Side-chain changes in a minibinder designed against Cmr5

The target was Cmr5, a protein associated with the CRISPR type III-B/RAMP module, from Bacillaceae. The site combined helices from near both ends of the sequence shown with its C-terminal tail.

Target sequence: MKSLDAHYANIALQSIQELEKSDEAFKTSFGSLCHQFPSMVRLNGLRLTVAFYESKKENTAHARYLAGLKAALGVSISANDIPERGAEYRRMTEQALRASIWFKRYAEAILKCSPTSEPVREGDV

Starting 94-residue binder: SLEEALRKAGYSGESLIRRVEELRKKLGDKSPEIREVIDELLEILRAEEPDAEEIAEKGAELFELVYDRGLIGEEFREFMVESNKYVTAIDKAQ

The two are predicted to dock like this:
């Protein structure tokens, strides 16, 4: 109910923390998707990106990412339900990108998944 | 009561307050913005009936400041785990 960023942050945090005890291969896949999703949206648009993620089998990192994103946006985010164009499509795309930033931040900070092959730097606290 | 239910389930606002106080000791002199957000979080946690949404919001503000400064480590991760447990327990008990 407060800011949209606080809401996105809370949902992304819950999604990432549920994965903390998952095996390392799954966490690595999920973290990689967190870093890739915003770039894919910018290059291909939201609808095609979601369609690509939906094409994957259930219980994959792609399915888990979409589930988290749907929870954050509070609406269906199936490719078939995404507006084809116009103001609603642009607003949904902006919201998805804003939410995806929190998934990236928490993937880096909590799962220690870097967008490069370099180790994540460990802070003081 | 809510306090009794949370205590029986092993969730304590006092434990979370102590964690935030330790974070304040380590982070408070590094940034006035971090110190201010920590003090606001402590005020929220020390309220007679702490609000789960306010805790989550202030926690996200604190995370952003600490993350942007490259300061995230294990103590902060433990705080985030315990904060989320407490928020969840408050929502469930209500």
């Amino acid at each position: 109910m407060k800011s949209l960023d606080a809401h996105y942050a809370n949902i992304a945090l819950q999604s990432i923390q549920e994965l903390e005890k998952s095996d390392e291969a799954f966490k690595t896949s999920f973290g990689s998707l967190c870093h890739q999703f915003p770039s894919m949206v910018r290059l291909n648009g939201l609808r095609l990106t979601v369609a690509f993620y939906e094409s994957k089998k259930e219980n994959t990192a792609h399915a888990r990412y979409l589930a988290g994103l749907k929870a954050a946006l509070g609406v269906s985010i199936s490719a078939n339900d995404i507006p084809e164009r116009g103001a609603e499509y642009r607003r949904m795309t902006e919201q998805a990108l804003r939410a995806s930033i929190w998934f990236k931040r928490y993937a880096e900070a909590i799962l220690k998944c870097s967008p490069t092959s370099e180790p994540v730097r460990e802070g003081d606290v | 009561s809510l306090e009794e239910a949370l205590r029986k389930a092993g969730y304590s606002g006092e434990s979370l307050i102590r964690r935030v106080e330790e974070l304040r000791k380590k982070l408070g002199d590094k940034s006035p913005e971090i110190r201010e957000v920590i003090d606001e979080l402590l005020e929220i946690l020390r309220a007679e009936e702490p609000d789960a949404e306010e805790i989550a919001e202030k926690g996200a503000e604190l995370f952003e400041l600490v993350y942007d400064r490259g300061l995230i480590g294990e103590e902060f991760r433990e705080f985030m785990v315990e904060s989320n447990k407490y928020v969840t327990a408050i929502d469930k008990a209500q």

All structures were computer models, and every effect on binding was predicted from them rather than measured. Each variant was built on the running best, initially the starting design, and compared with it.

The first variant, E57A, came out ahead in the prediction. In binder helix 4, Glu57 had rested against target Ala6, whereas alanine only grazed Ala6 and Met1. Removing a charge with no salt-bridge partner may have suited this nonpolar spot. The change was kept.

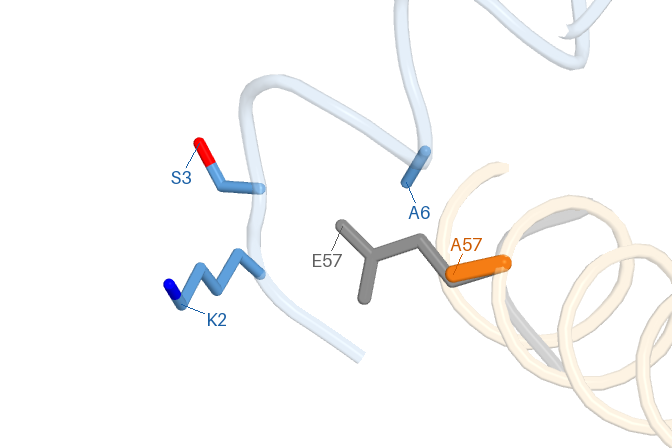
E57A beside target Lys2, Ser3 and Ala6, with the old side chain in gray, the new one in orange and target residues in blue. In every panel, a dashed line is a polar contact in that particular model; the text goes by what most predictions agree on, which may be fewer bonds.

For Y67M/V81A, the predicted effect was strongly negative, and both changes were dropped. Binder Tyr67 in helix 4 had packed against target Arg105 and Glu108 and hydrogen-bonded to the latter; methionine retained only the Glu108 packing. Backbone hydrogen bonds from binder Leu71 and Gly73 to the target's tail also disappeared. Position 81 made little contact either way, so losing the tyrosine was the likelier cause.

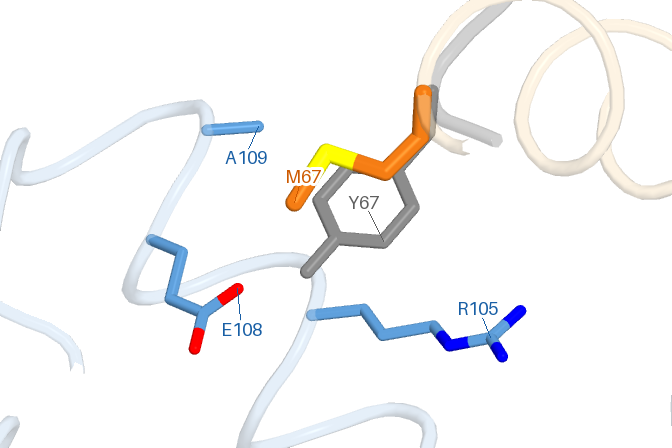
Y67M with target Arg105, Glu108 and Ala109.

M80L/T88K, in helix 5, had a positive predicted effect and became the running best. Leucine preserved methionine's hydrophobic packing against target Tyr106 and Ile110, although a backbone hydrogen bond to Gln17 was lost. The longer lysine reached target Gln14, where threonine had made no stable contact. Either change could have supplied the gain.

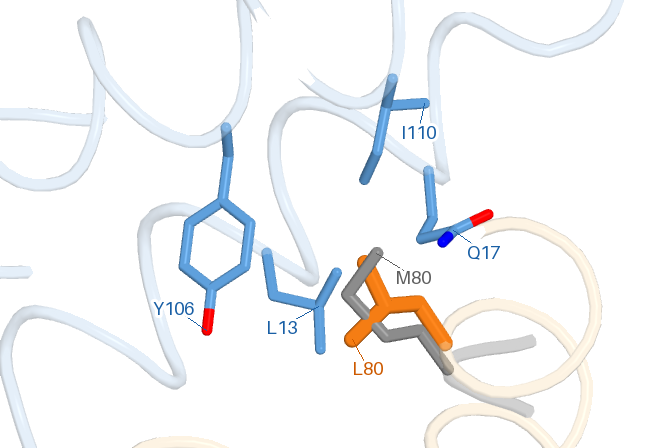
M80L among target Leu13, Gln17, Tyr106 and Ile110.

The prediction put E64M/N84A ahead, and both changes were carried forward. Binder Met64 exchanged a salt bridge with target Arg105 for packing against it, while staying on Trp102. Binder Ala84 kept asparagine's contacts with target Leu13 and Gln17 and added a backbone hydrogen bond to Gln14, and binder Lys85 settled against Gln17. Nonpolar side chains may have better matched the tryptophan and leucine surfaces, though neither change was tested alone.

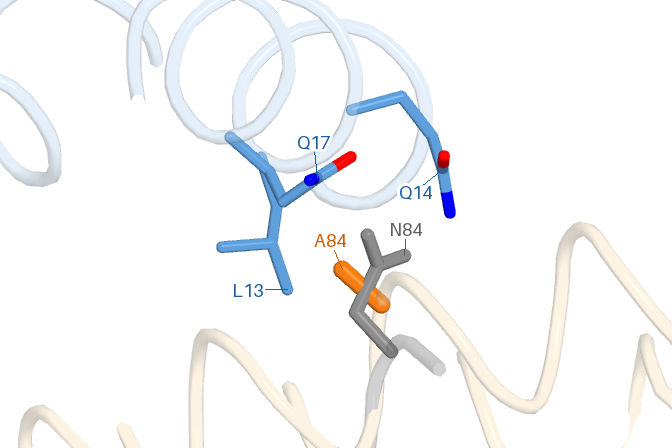
N84A facing target Leu13, Gln14 and Gln17.

L71T/L80D fell far behind in the prediction and was discarded. Binder Leu71, in a loop, had formed backbone hydrogen bonds with target Asp124 and Val125, while Leu80 had covered target Tyr106 and Ile110. The variant could not be placed reliably on the target. Burying an aspartate against that hydrophobic patch was a plausible cause, but the loop change may have contributed.

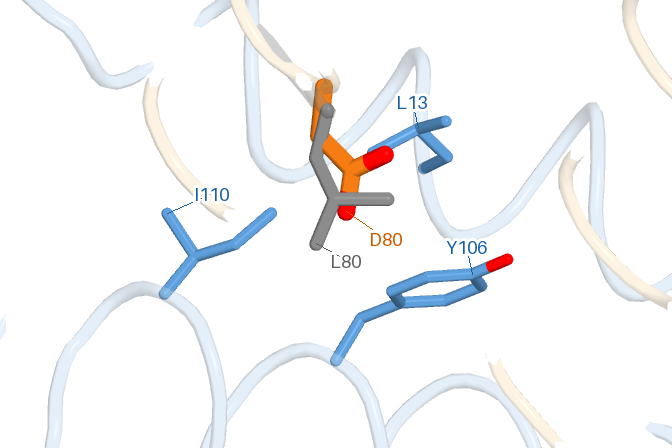
L80D laid onto the earlier design's pose, near target Leu13, Tyr106 and Ile110.

With V81Y/K88N, the predicted effect was neutral, so the running best stood. Tyrosine packed against target Gln17, Glu20 and Ile110, much more than valine had reached. Asparagine gave up lysine's salt bridge to target Glu18 and only brushed Gln14. The gain and loss may have cancelled, or both may have mattered little.

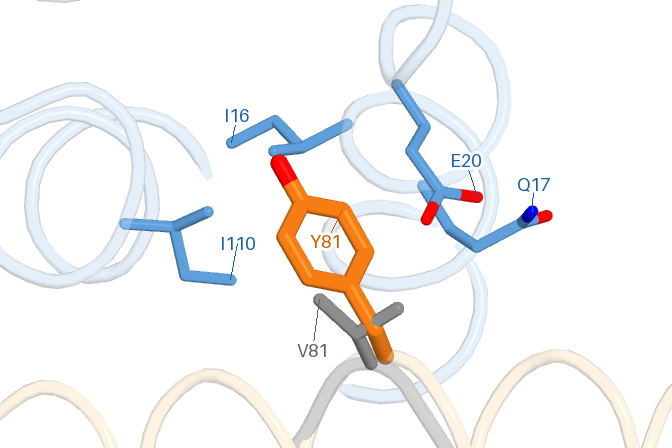
V81Y alongside target Ile16, Gln17, Glu20 and Ile110.

A56L/A57Y came out behind in the prediction and was not kept. Leucine touched target Asn10 as alanine had, while tyrosine lay against target Met1 and hydrogen-bonded to its backbone. Farther away, binder Arg77 lost its packing against target Ala109. Despite the new contacts, extra bulk in this part of helix 4 may have disturbed the overall fit.

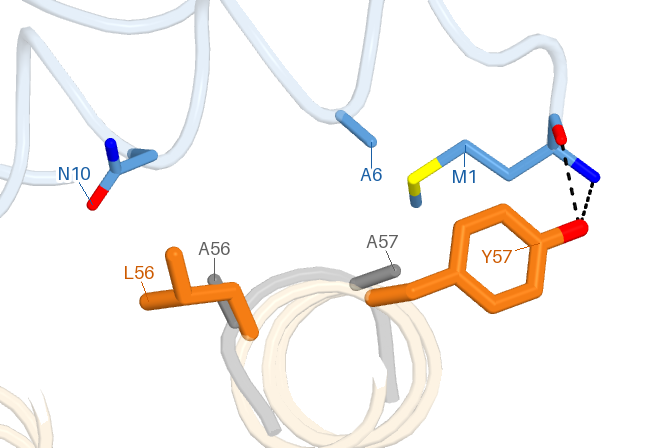
A56L/A57Y near target Met1, Ala6 and Asn10.

L71I/V81L was level with the running best in the prediction and was set aside. Isoleucine maintained both backbone hydrogen bonds to target Asp124 and Val125, which do not directly involve the side chain. Binder Leu81 gained packing against target Gln17 and Ile110, and binder Glu74 a backbone hydrogen bond to target Glu122, without evident benefit.

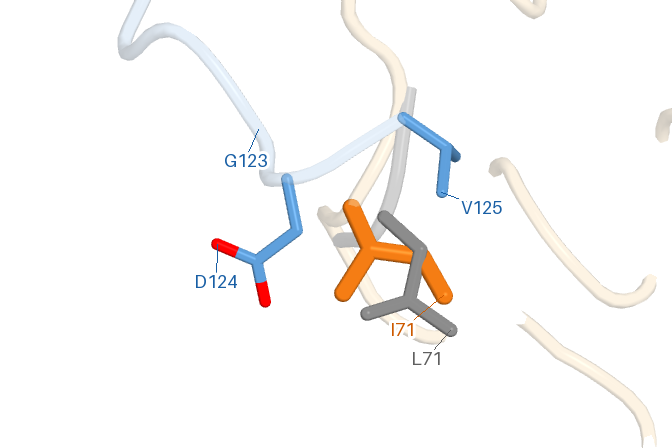
L71I beside target Gly123, Asp124 and Val125.

K88I left the prediction essentially unchanged, and lysine stayed. Isoleucine still leaned on target Gln14, but the salt bridge to target Glu18 went, as did binder Ala84's backbone hydrogen bond to Gln14. Neither interaction appeared essential.

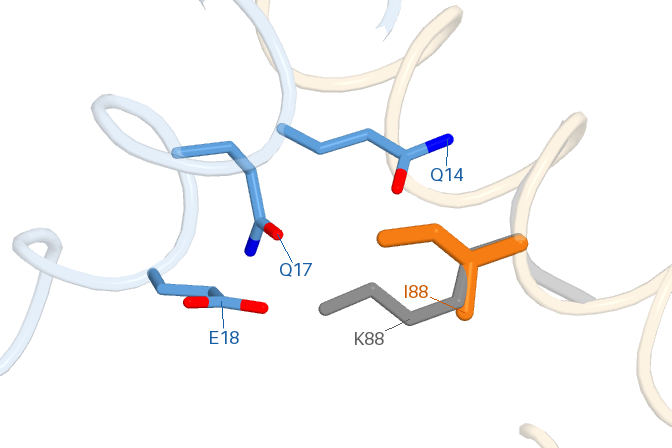
K88I with target Gln14, Gln17 and Glu18.

The predicted effect of K88A was also neutral, and it was not adopted. Alanine lost the bridge to target Glu18 and most contact with Gln14. Position 88 therefore seemed to contribute little, perhaps because water competes well for such polar partners.

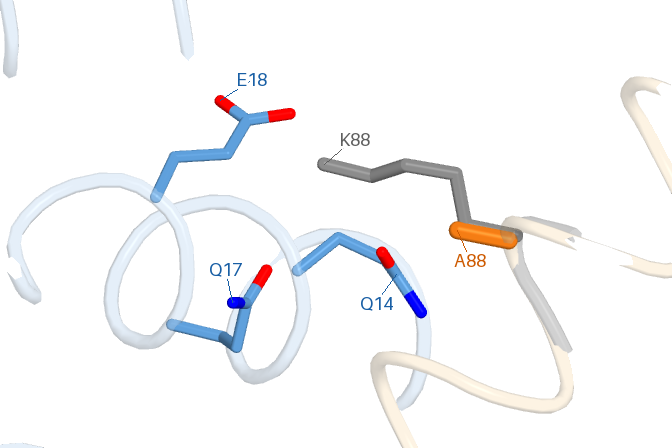
K88A with target Gln14, Gln17 and Glu18.

K30G/R77L had a negative predicted effect and was rejected. Glycine in helix 2 removed a salt bridge to target Asp124. Leucine in helix 5 still packed against target Ala109 and Ile110, but lacked arginine's hydrogen bond to the Ala109 backbone and salt bridge to Glu122. Binder Leu71 also lost its hydrogen bonds to the tail, and binder Lys26 its contact with target Val125. Together, the changes apparently loosened the hold on this acidic tail.

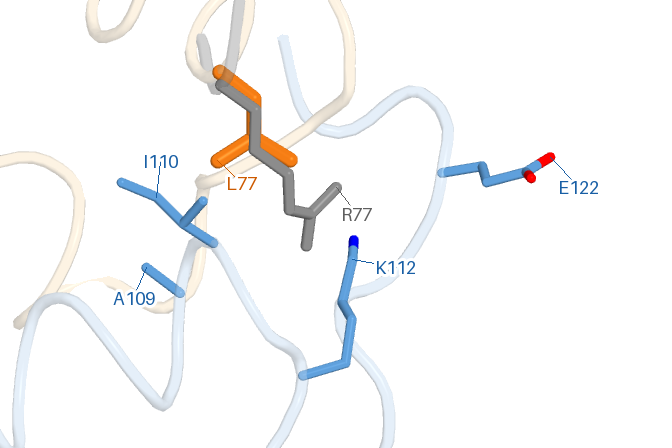
R77L among target Ala109, Ile110, Lys112 and Glu122.

F76E/R77Y came out far behind in the prediction, leaving the running best in place. Binder Phe76 had packed against target Val125, and Arg77 had linked the target's helix and tail. No dependable bound arrangement emerged for the variant. A charge beside the nonpolar valine, the loss of arginine's polar bonds, or both could have been responsible.

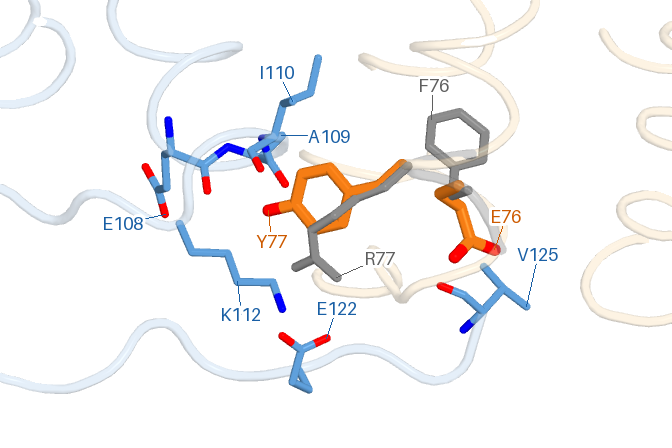
F76E/R77Y laid onto the earlier design's pose, near target Ala109, Ile110, Lys112, Glu122 and Val125.

For A60F/M64E, the predicted effect was negative, and neither change was retained. Phenylalanine traded alanine's contact with target Met1 for Asp5, Ala6, Ala9 and Trp102. The restored glutamate touched target Trp102 without recovering its original salt bridge to Arg105. Binder Ala56 and Glu61 lost their packing, and binder Glu82 approached the like-charged target Glu20. The large ring may have shifted the binder, but losing methionine could equally have mattered.

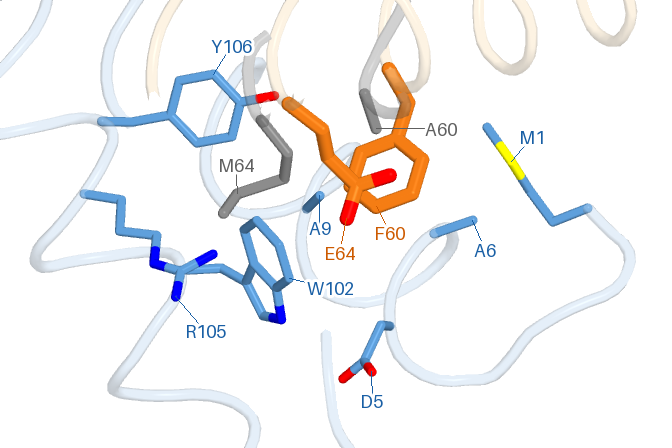
A60F/M64E with target Met1, Asp5, Ala6, Ala9, Trp102 and Arg105.

K26R/L80F drew level in the prediction and was not carried forward. Arginine in helix 2 stayed against target Val125 and added a hydrogen bond to the Asp124 backbone. Phenylalanine reached target Leu13 as well as Tyr106 and Ile110, while binder Phe63 and Arg77 lost packing against target Trp102 and Ala109, respectively. The patch seemed to accept a larger hydrophobic residue without rewarding it.

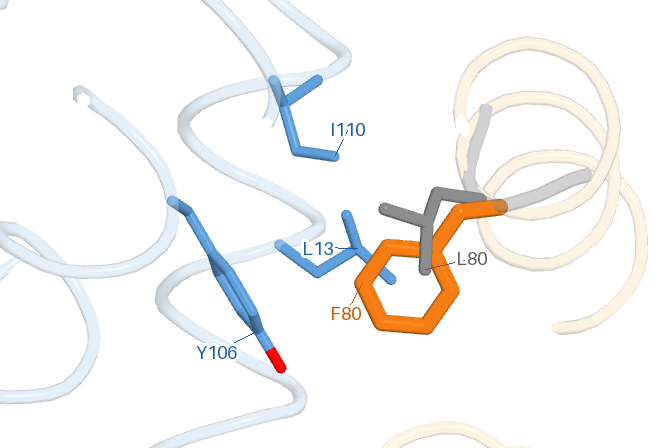
L80F facing target Leu13, Tyr106 and Ile110.

E78R made no appreciable difference to the prediction, so glutamate remained. Neither side chain at this helix 5 position made lasting contact with the target, which probably explained why reversing the charge was tolerated.

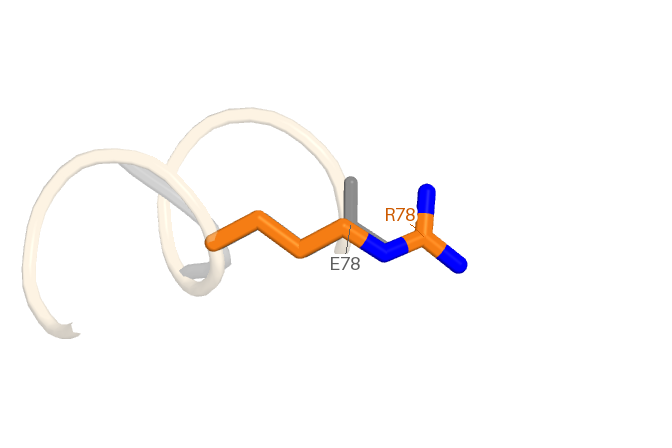
E78R, with no target residue close enough to be drawn.

The prediction for E75Q was likewise flat, and the change was dropped. Glutamate and the similarly shaped glutamine both rested against target Val125, suggesting that this helix 5 contact did not depend on charge.

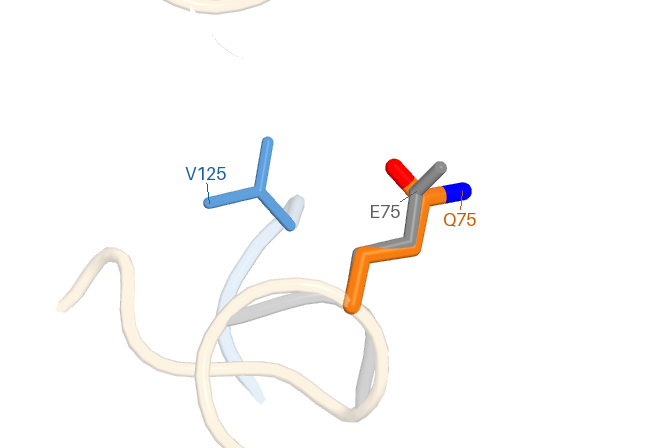
E75Q next to target Val125.

Y67F/L80M had a neutral predicted effect and did not replace the running best. Phenylalanine lost the hydrogen bond to target Glu108 but packed against Arg105, Glu108 and Ala109. Methionine covered target Tyr106 and Ile110 as leucine had. Set beside Y67M/V81A, this suggested that the ring at position 67 mattered more than its hydroxyl.

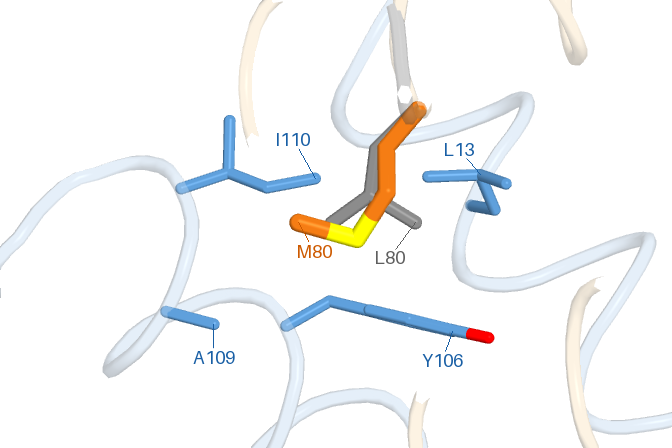
L80M among target Leu13, Tyr106, Ala109 and Ile110.

The best design overall carried E57A/E64M/M80L/N84A/T88K. It came out far ahead of the start in the prediction, with a confidently modelled interface.

Final sequence: SLEEALRKAGYSGESLIRRVEELRKKLGDKSPEIREVIDELLEILRAEEPDAEEIAAKGAELFMLVYDRGLIGEEFREFLVESAKYVKAIDKAQ

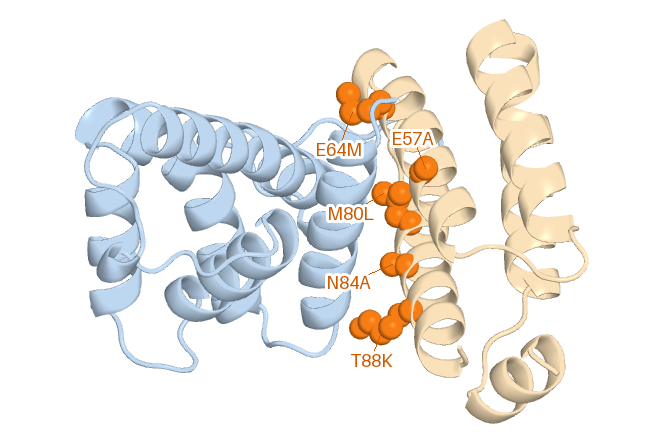
The final complex, with the target in pale blue, the binder in pale orange and side chains that differ from the start as orange spheres.

Against the target's helices, the predictions favored a largely nonpolar binder face: Phe63 and Met64 over target Trp102 and Arg105, an aromatic ring at 67, leucine, methionine or phenylalanine at 80 over target Tyr106 and Ile110, and small residues at 56, 57, 60 and 84. At the target's tail, they favored keeping the backbone hydrogen bonds of binder residues 71 to 74, Phe76 against target Val125, and the positive charges of Lys30 and Arg77 opposite target Asp124 and Glu122. Binder positions 75, 78 and 88 tolerated substitution, and 81 accepted larger residues. The changes to avoid, all inferred from paired changes, were acidic residues at 76 or 80, loss of the ring at 67, removal of the tail's salt bridges and extra bulk around 56 to 60.